Substitutions at an antibody interface with an Ltp family lipoprotein

The target is an Ltp family lipoprotein from the Terrabacteria group, possibly a single domain of it, and the binder is an antibody Fv made of a heavy-chain and a light-chain variable domain.

Target sequence: MANLPTEYKSALNKAYAYSEKMAMSKMGLYNQLTSEYGEKFSPEAAQYAIDNVKADWNSNTLIKARKYQDSMSMSPEAIRDQLTSEYGEKFTQEEADYAIQNLN

Starting antibody, heavy chain and light chain: VH: EVQLVESGGGLVKPGGSLKLSCAASGFTFRSATMSWVRQSPEKRLEWVAEVDANLGKTYYPDTLTGRFTISRDNAKNTLYLEMTSLRSEDTAMYYCASEKAGVTYWGQGTLVTVSA VL: DIVMTQSPSSLAVSVGEKVTMSCRSSQSLLDEYGGADLLAWFQQKPGQSPKMLIYWGDERKSGVPDRFTGSGSGTDFTLTISSVQAEDLAVYYCKQDLSGQTFGGGTKLEIK

Folding the sequences together gives this model.
Amino acid sequence: MANLPTEYKSALNKAYAYSEKMAMSKMGLYNQLTSEYGEKFSPEAAQYAIDNVKADWNSNTLIKARKYQDSMSMSPEAIRDQLTSEYGEKFTQEEADYAIQNLN
Amino acid sequence: EVQLVESGGGLVKPGGSLKLSCAASGFTFRSATMSWVRQSPEKRLEWVAEVDANLGKTYYPDTLTGRFTISRDNAKNTLYLEMTSLRSEDTAMYYCASEKAGVTYWGQGTLVTVSA
Amino acid sequence: DIVMTQSPSSLAVSVGEKVTMSCRSSQSLLDEYGGADLLAWFQQKPGQSPKMLIYWGDERKSGVPDRFTGSGSGTDFTLTISSVQAEDLAVYYCKQDLSGQTFGGGTKLEIK
Repeated sequence: MANLPTEYKSALNKAYAYSEKMAMSKMGLYNQLTSEYGEKFSPEAAQYAIDNVKADWNSNTLIKARKYQDSMSMSPEAIRDQLTSEYGEKFTQEEADYAIQNLN
Repeated sequence: EVQLVESGGGLVKPGGSLKLSCAASGFTFRSATMSWVRQSPEKRLEWVAEVDANLGKTYYPDTLTGRFTISRDNAKNTLYLEMTSLRSEDTAMYYCASEKAGVTYWGQGTLVTVSA
Repeated sequence: DIVMTQSPSSLAVSVGEKVTMSCRSSQSLLDEYGGADLLAWFQQKPGQSPKMLIYWGDERKSGVPDRFTGSGSGTDFTLTISSVQAEDLAVYYCKQDLSGQTFGGGTKLEIK
């Protein structure tokens, strides 16, 4: 902890911000942290961040699922596709299963 | 590097039509929400259209008529704005903007002038 | 529609001075599906397109100098420049994107 490089601390701080404020998936978060679009952290710093962020990935998946249902009137199967899509939310199949099972 | 390059602006008479394009590069285009925002000669910024990432749902401000149509071609990494029945108050710099997870980038803009 | 009000409309300061500008929304910008205030700050230097400084009310975009600080929540937001530099000459806009997108009228910052 005390010897942690500054870039790693910065990446972890951003990981908390994205996971808590945008309900991101683990892989969506990694992509945002390393991407040319966003934060441009090194792969090593981003990997450290996603390995150490204390996030509830199942909860995040459910939050996103509810938003798609409420805001876009999507069916559960369409929501599952969006949650797991490479170009969508990038949640795991298991996380999407959890979310669909716990939709209203 | 994220780049957004608008084109298609120009001088148009009232009642005319114009189609703007925005070529995107340096990011995964289909994963970003895309918008058109215009800036009047008085420097006021006004959002005019949005299309969401991947799902393609479009949104327009309540104050605009159905004269503008946003569309995207994910295969060509290109955003479009089709404008019809143009009026003098549509004169503005039209910016392409992208947004993903709160982070926003803007192009350099393309000027549309509507004058008799 | 959400109305965004910025103040002051303009101000002039010397290099090194602290600057504070305000953005107020007609309703809360807190996203019901997350914990973020959907408020952004943009800088537009003369002859340039706008560039993002702050998103979610207080999160600095990567590469933005730490003299720029966003604060506030709900309906009242502030952009602070702790020690103004000559290159900070610009118009500053806030924007909400909770419901559609609405920009404030801008605050023009001039350097004496």

Residues are numbered sequentially along each chain shown, not by an antibody numbering scheme. The modelled site combined helical surface with nearby loops. One target helix offered K14, A17, Y18, K21 and M22, another offered K67, D70 and M72, and the loops contributed Y37, E39, M74 and Y87. In the starting model, target Y37 sat among heavy-chain residues V2, F27, S98, E99, K100, V103 and Y105. Heavy-chain CDR-H1 also reached target Y87, and CDR-H2 met M72, M74 and Q82. The light chain covered the K14 to M22 helix with Y55, W56, D58, E59 and R60, while its Y33 reached K67 and D70. No laboratory measurement was made: the structures were predicted, and each effect was judged by the prediction model's own confidence in the interface.

The first variant carried heavy-chain S98V and light-chain S62T. S98, in CDR-H3, hydrogen-bonded to target Y37 through both its backbone and its side chain and also packed against it, whereas S62, in CDR-L2, only brushed G38 and E39. The pair was predicted to be neutral, so the starting design remained the reference. V98 made no steady contact, and neighbouring E99 and V103 lost backbone hydrogen bonds to Y37, but T62 gained a hydrogen bond to E39. That new polar contact may have offset the losses.

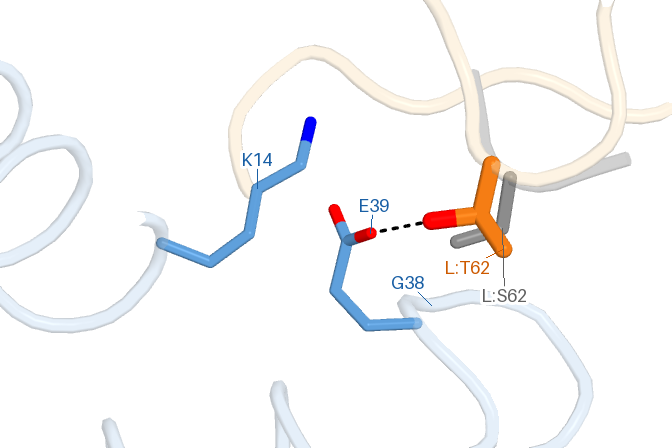
Light-chain S62T beside target K14, G38 and E39, with the old side chain in gray, the new one in orange and the target's residues in blue. Each close-up shows one of several predicted models, with close polar atoms joined by dashes; the text goes by what most predictions agree on, which may be fewer bonds.

The next variant changed two CDR-L2 residues, with light-chain D58Y and R60W. D58 formed a salt bridge with target K21, and the backbone of R60 hydrogen-bonded to K14. Predicted binding was much weaker, and the reference stood. The model did not settle on a reliable arrangement, so no new contacts can be read. One inference is that tyrosine could not replace the negative charge facing K21, though the two substitutions were not separated.

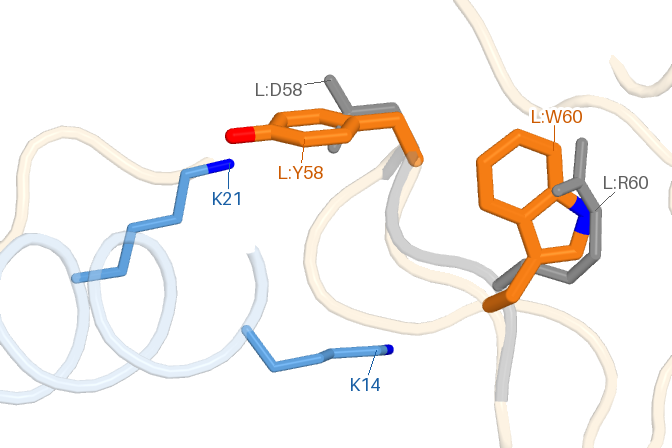
Light-chain D58Y and R60W near target K14 and K21, with the variant laid onto the earlier design's pose.

Heavy-chain F27I was then tried alone. F27, in CDR-H1, packed its aromatic ring against target Y37. Predicted affinity fell, and the reference was kept. I27 still packed on Y37, but S98 lost its backbone hydrogen bond to that tyrosine and V103 lost its packing there. Isoleucine is greasy but not aromatic, so it was probably a poorer partner for the tyrosine ring.

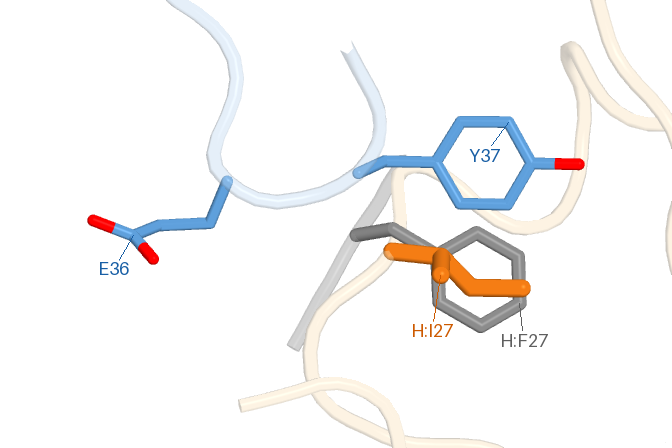
Heavy-chain F27I beside target E36 and Y37.

Heavy-chain T28W and light-chain Y33K came together. T28, in CDR-H1, packed on target Y87; Y33, in CDR-L1, packed on K67 and D70 and hydrogen-bonded to D70. The result was a large predicted loss, leaving the reference unchanged. No dependable pose emerged. The lysine removed an aromatic ring and put a positive charge near target K67, a plausible source of trouble, but T28W may have contributed as well.

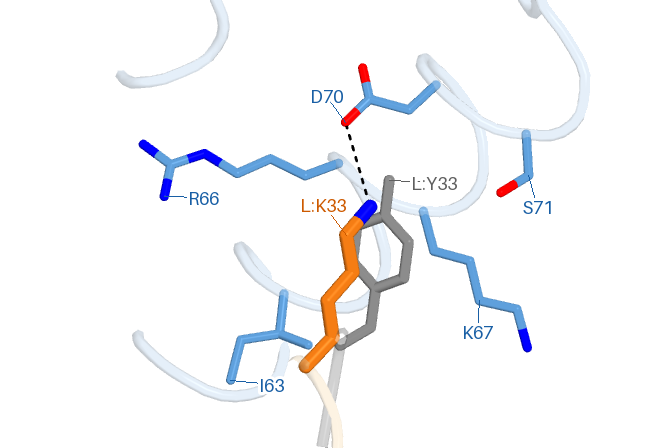
Light-chain Y33K among target I63, R66, K67, D70 and S71.

Another variant paired heavy-chain S31G with heavy-chain Y105N. The S31 side chain, in CDR-H1, hydrogen-bonded to the backbone of target Y87. The Y105 side chain, in CDR-H3, did the same with the backbone of Y37 and also packed on that residue. This variant was predicted to be deleterious, and the reference held. G31 had no steady contact; N105 kept the hydrogen bond but not the packing. Loss of a polar side chain at one position and an aromatic ring at the other fits the result, without showing which mattered more.

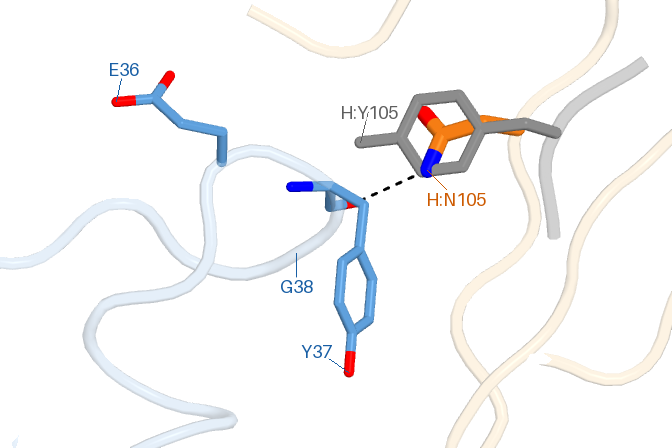
Heavy-chain Y105N near target E36, Y37 and G38.

Heavy-chain L55G was combined with light-chain G35S. L55, in CDR-H2, packed on target M72 and M74, while G35, in CDR-L1, lightly touched E20 and K21. Predicted binding was far weaker, so the reference did not change. The interface was not modelled with confidence. Glycine has no side chain to cover the two methionines, which may explain part of the loss; the share due to G35S is unknown.

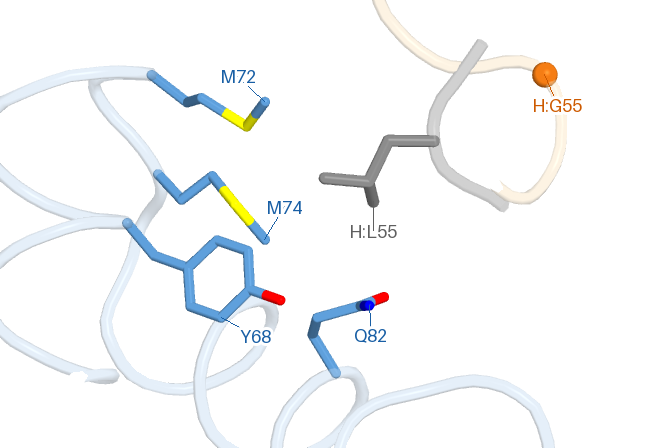
Heavy-chain L55G facing target Y68, M72, M74 and Q82, with the variant laid onto the earlier design's pose.

Light-chain Y33A tested the CDR-L1 tyrosine by itself. As before, Y33 packed on target K67 and D70 and hydrogen-bonded to D70. Predicted affinity dropped sharply, and the reference was retained. Again the model gave no trustworthy pose. Alanine has neither the ring nor the hydroxyl group, so the likely inference is that this tyrosine side chain was important to the modelled interface.

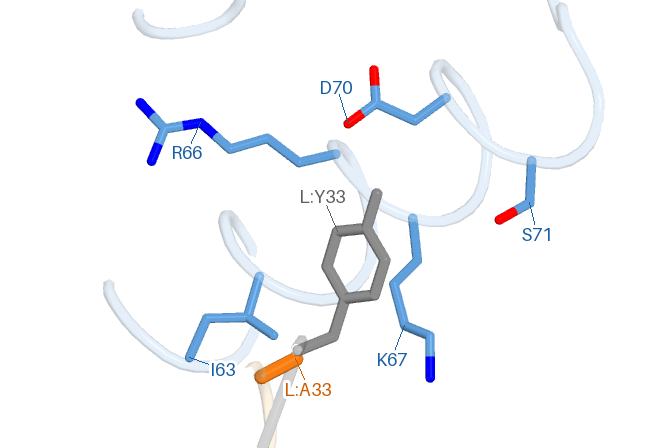
Light-chain Y33A among target I63, R66, K67, D70 and S71.

Heavy-chain V103I and light-chain E59Y were introduced together. V103, in CDR-H3, packed on target Y37 and made a backbone hydrogen bond to it; E59, in CDR-L2, packed on K14 and formed a salt bridge with it. Predicted binding was stronger, and this variant became the new reference. I103 kept both contacts and extended to G38. Y59 packed on A17 and K21 instead, even as the salt bridge between light-chain D58 and K21 disappeared. Added nonpolar surface may have outweighed the lost charge pairs, but the two substitutions cannot be credited separately.

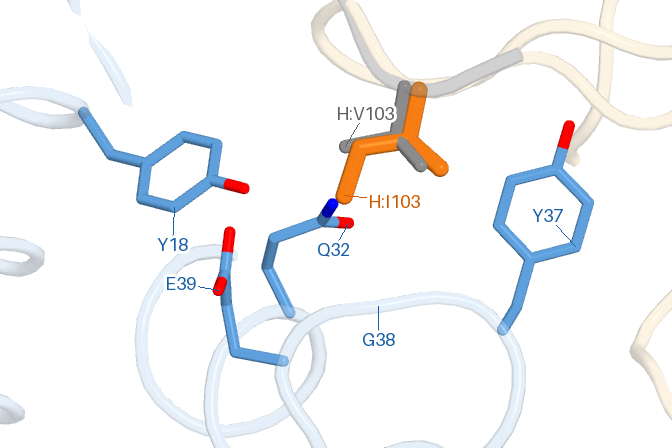
Heavy-chain V103I near target Y18, Q32, Y37, G38 and E39.

On this new reference, heavy-chain R30W was joined to light-chain G34R. R30, in CDR-H1, packed on target Y87, and G34, in CDR-L1, made slight contact with K21. The pair brought a large predicted loss and was not carried forward. The pose was unreliable. Arginine at light-chain 34 would place positive charge near the positive K21, a possible cause, although R30W was not tested apart from it.

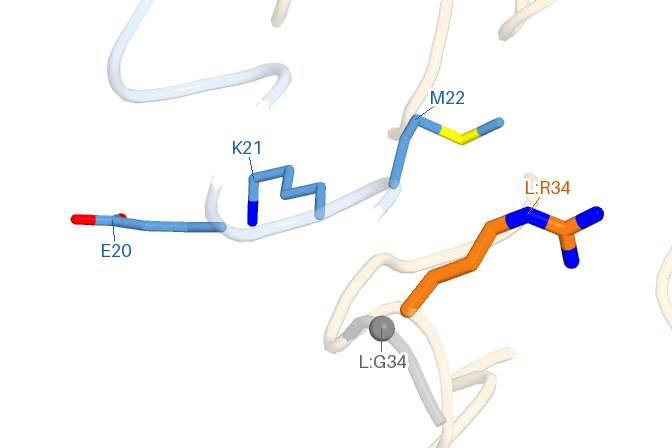
Light-chain G34R near target E20, K21 and M22.

Heavy-chain R30P and heavy-chain Y59T followed. R30 again packed on target Y87, while heavy-chain Y59, in CDR-H2, lightly touched M72. Predicted affinity was essentially unchanged, so the reference stayed in place. P30 still packed on Y87, T59 made no steady contact, and S31 lost its hydrogen bond to the Y87 backbone. The retained packing at position 30 may explain why so little changed.

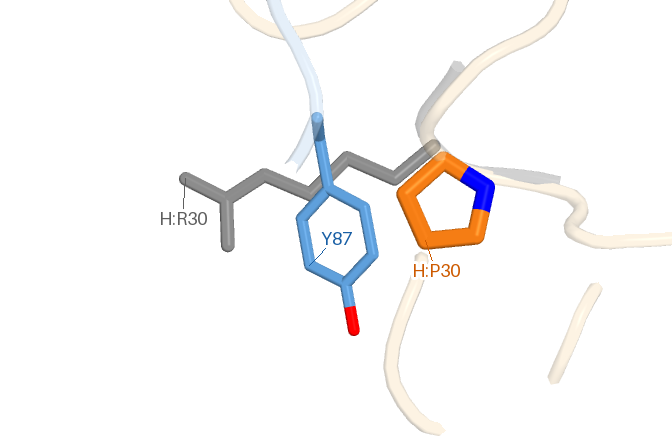
Heavy-chain R30P against target Y87.

Heavy-chain K100L was paired with light-chain G35A. K100, in CDR-H3, packed on target Y37 and made a backbone hydrogen bond to it; G35, in CDR-L1, only grazed K21. The variant was predicted to be strongly deleterious, and the reference remained. With no confident arrangement to inspect, the contacts do not explain the loss or assign it to either chain.

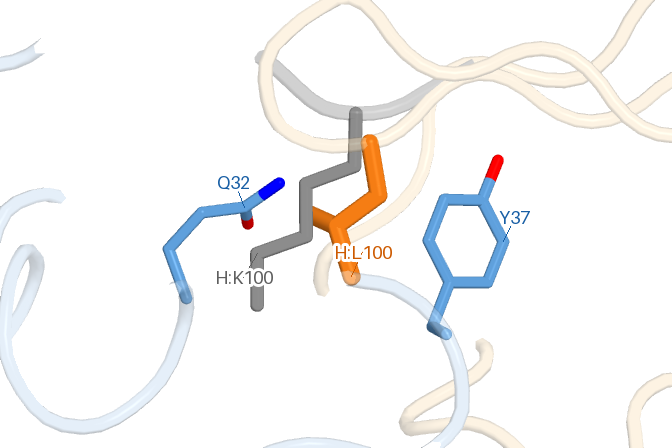
Heavy-chain K100L near target Q32 and Y37, with the variant laid onto the earlier design's pose.

Heavy-chain A32H and light-chain E32K shared the next variant. A32, in CDR-H1, and E32, in CDR-L1, both lacked steady contacts with the target. There was a predicted gain, and the variant became the reference. H32 packed on target Y37, while K32 still made no steady contact. K100 lost both its packing and its backbone hydrogen bond at Y37. The new aromatic contact is a reasonable explanation for the gain, but a contribution from E32K cannot be excluded.

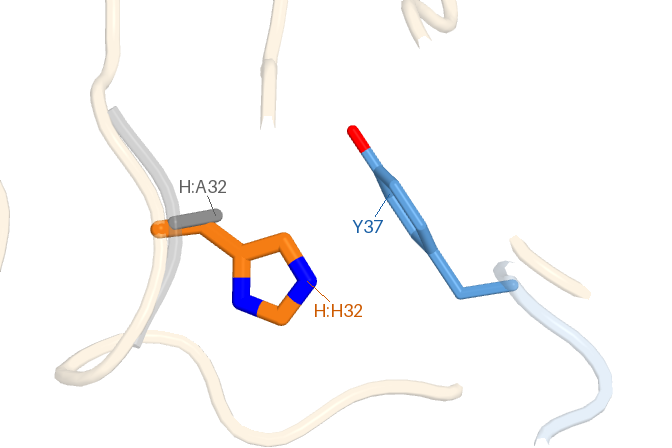
Heavy-chain A32H beside target Y37.

Heavy-chain N54W was examined alone. N54, in CDR-H2, hydrogen-bonded to target Q82 and packed on Y87. Predicted binding was weaker, and the reference was kept. W54 packed on Y68, M72 and Q82, but the hydrogen bond was gone, L55 no longer packed on Q82, and A101 no longer packed on M24. Tryptophan's larger surface apparently did not make up for these losses.

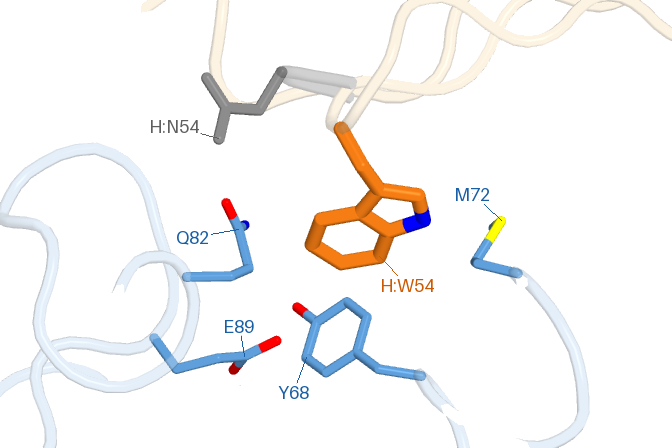
Heavy-chain N54W among target Y68, M72, Q82 and E89, with the old binder laid onto the new pose.

Heavy-chain N54H was tried with light-chain G35S. N54 had the same contacts with target Q82 and Y87, and the backbone of G35 now hydrogen-bonded to K21. Predicted affinity fell steeply, and the reference stood. No firm pose was found, so the contacts cannot show whether histidine, serine or both caused the loss.

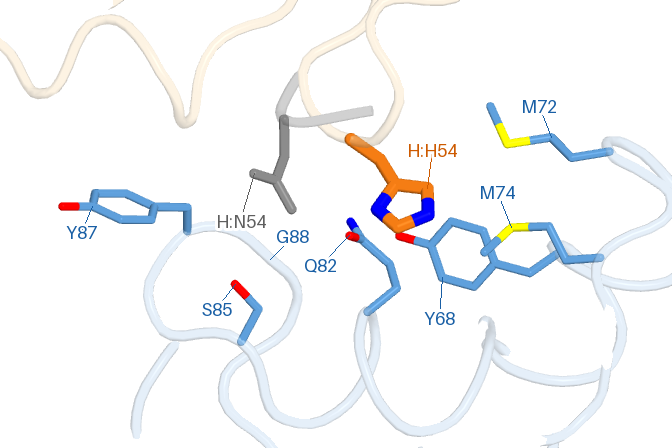
Heavy-chain N54H near target Y68, M72, M74, Q82, S85, Y87 and G88, with the variant laid onto the earlier design's pose.

Heavy-chain G102S was a single substitution in CDR-H3. G102 had no steady target contact. The change was predicted to be beneficial, and the variant became the reference. S102 only skimmed target M22, too little to explain the gain. The effect belongs to this substitution, but its cause remains open.

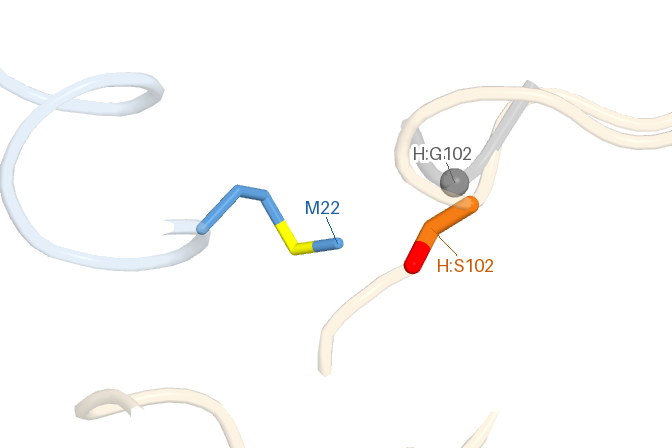
Heavy-chain G102S near target M22.

Heavy-chain A101D came with light-chain G35L. A101, in CDR-H3, packed on target Y18, M24 and Q32, and the backbone of G35 hydrogen-bonded to K21. Predicted binding weakened greatly, so the reference was not replaced. D101 kept only M24, while L35 packed on K21 without the hydrogen bond. A new salt bridge from light-chain K32 to D70 and added contacts from Y55 to Y18 did not rescue the variant. A charged aspartate probably suited the methionine and tyrosine surface less well than alanine, though G35L may also have done harm.

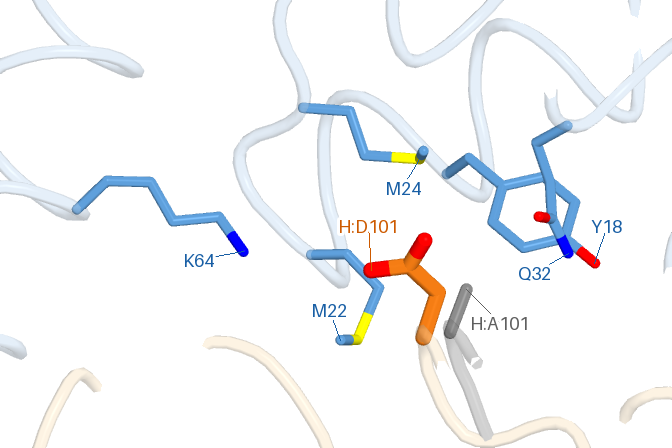
Heavy-chain A101D near target Y18, M22, M24, Q32 and K64.

Two neighbouring CDR-H2 residues changed in the variant with heavy-chain N54Y and L55K. N54 hydrogen-bonded to target Q82 and packed on Y87; L55 packed on Y68, M72, M74 and Q82. A predicted loss followed, and the reference was unchanged. Y54 packed on M72 and Q82, but K55 made no steady contact. Replacing a greasy side chain with a charged one beside the methionines is a likely contributor, not an isolated cause.

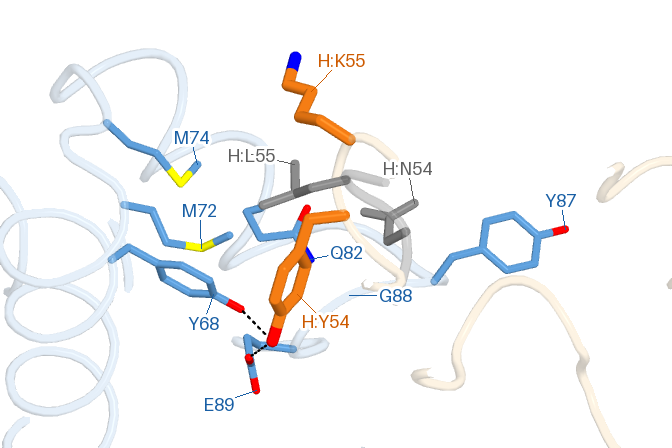
Heavy-chain N54Y and L55K among target Y68, M72, M74, Q82, Y87, G88 and E89.

Heavy-chain D52N was also tested alone. D52, in CDR-H2, made only marginal contact with target M72. The substitution was predicted to be neutral, and the reference was retained. N52 touched M72 just as lightly, suggesting that the negative charge mattered little here.

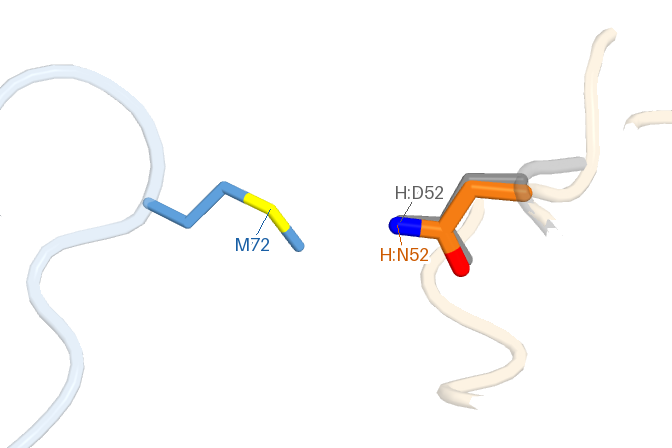
Heavy-chain D52N near target M72.

The best design was therefore the reference set by G102S, which also carried heavy-chain V103I and A32H and light-chain E59Y and E32K. Its predicted binding was far stronger than that of the starting design.

Best design, heavy chain and light chain: VH: EVQLVESGGGLVKPGGSLKLSCAASGFTFRSHTMSWVRQSPEKRLEWVAEVDANLGKTYYPDTLTGRFTISRDNAKNTLYLEMTSLRSEDTAMYYCASEKASITYWGQGTLVTVSA VL: DIVMTQSPSSLAVSVGEKVTMSCRSSQSLLDKYGGADLLAWFQQKPGQSPKMLIYWGDYRKSGVPDRFTGSGSGTDFTLTISSVQAEDLAVYYCKQDLSGQTFGGGTKLEIK

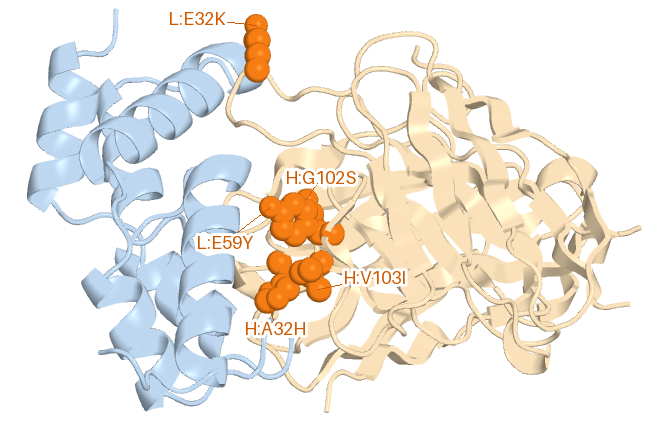
The whole complex of the best design, with the target in pale blue, the binder in pale orange and the side chains that differ from the start as orange spheres.

For this target, the predictions favor a binder that surrounds target Y37 with heavy-chain aromatic and nonpolar side chains. Phenylalanine at heavy-chain 27 has the clearest support, since isoleucine alone was worse. Histidine at 32 and isoleucine at 103 occurred in improved variants, but each arrived with a partner. Y105 is worth keeping on similar, unseparated evidence. Serine at 102 helped by itself, for reasons the contacts do not reveal.

In CDR-H2, the predictions favor a small polar asparagine at 54, where tryptophan alone was worse and the histidine and tyrosine variants also lost ground. A greasy leucine at 55 suits the target's methionines; glycine and lysine there both appeared in weaker variants, though never alone. Small, uncharged alanine at 101 is the cautious choice. Position 52 tolerated the loss of its charge.

On the light chain, Y33 should stay: alanine alone caused a large predicted loss, and the lysine variant fared just as badly. Tyrosine at 59 can pack along the K14 to K21 helix, although its benefit was not separated from that of V103I. Glycine at 35 is best left alone, since every variant that changed it did much worse, always with another substitution present. Added positive charge near K21 is a risk, as the G34R variant suggests. The salt bridge from D58 to K21 was not indispensable, because it was absent from an improved variant. More broadly, a larger side chain or a new contact was no guarantee of stronger predicted binding; what mattered was whether the rest of the modelled interface held together around it.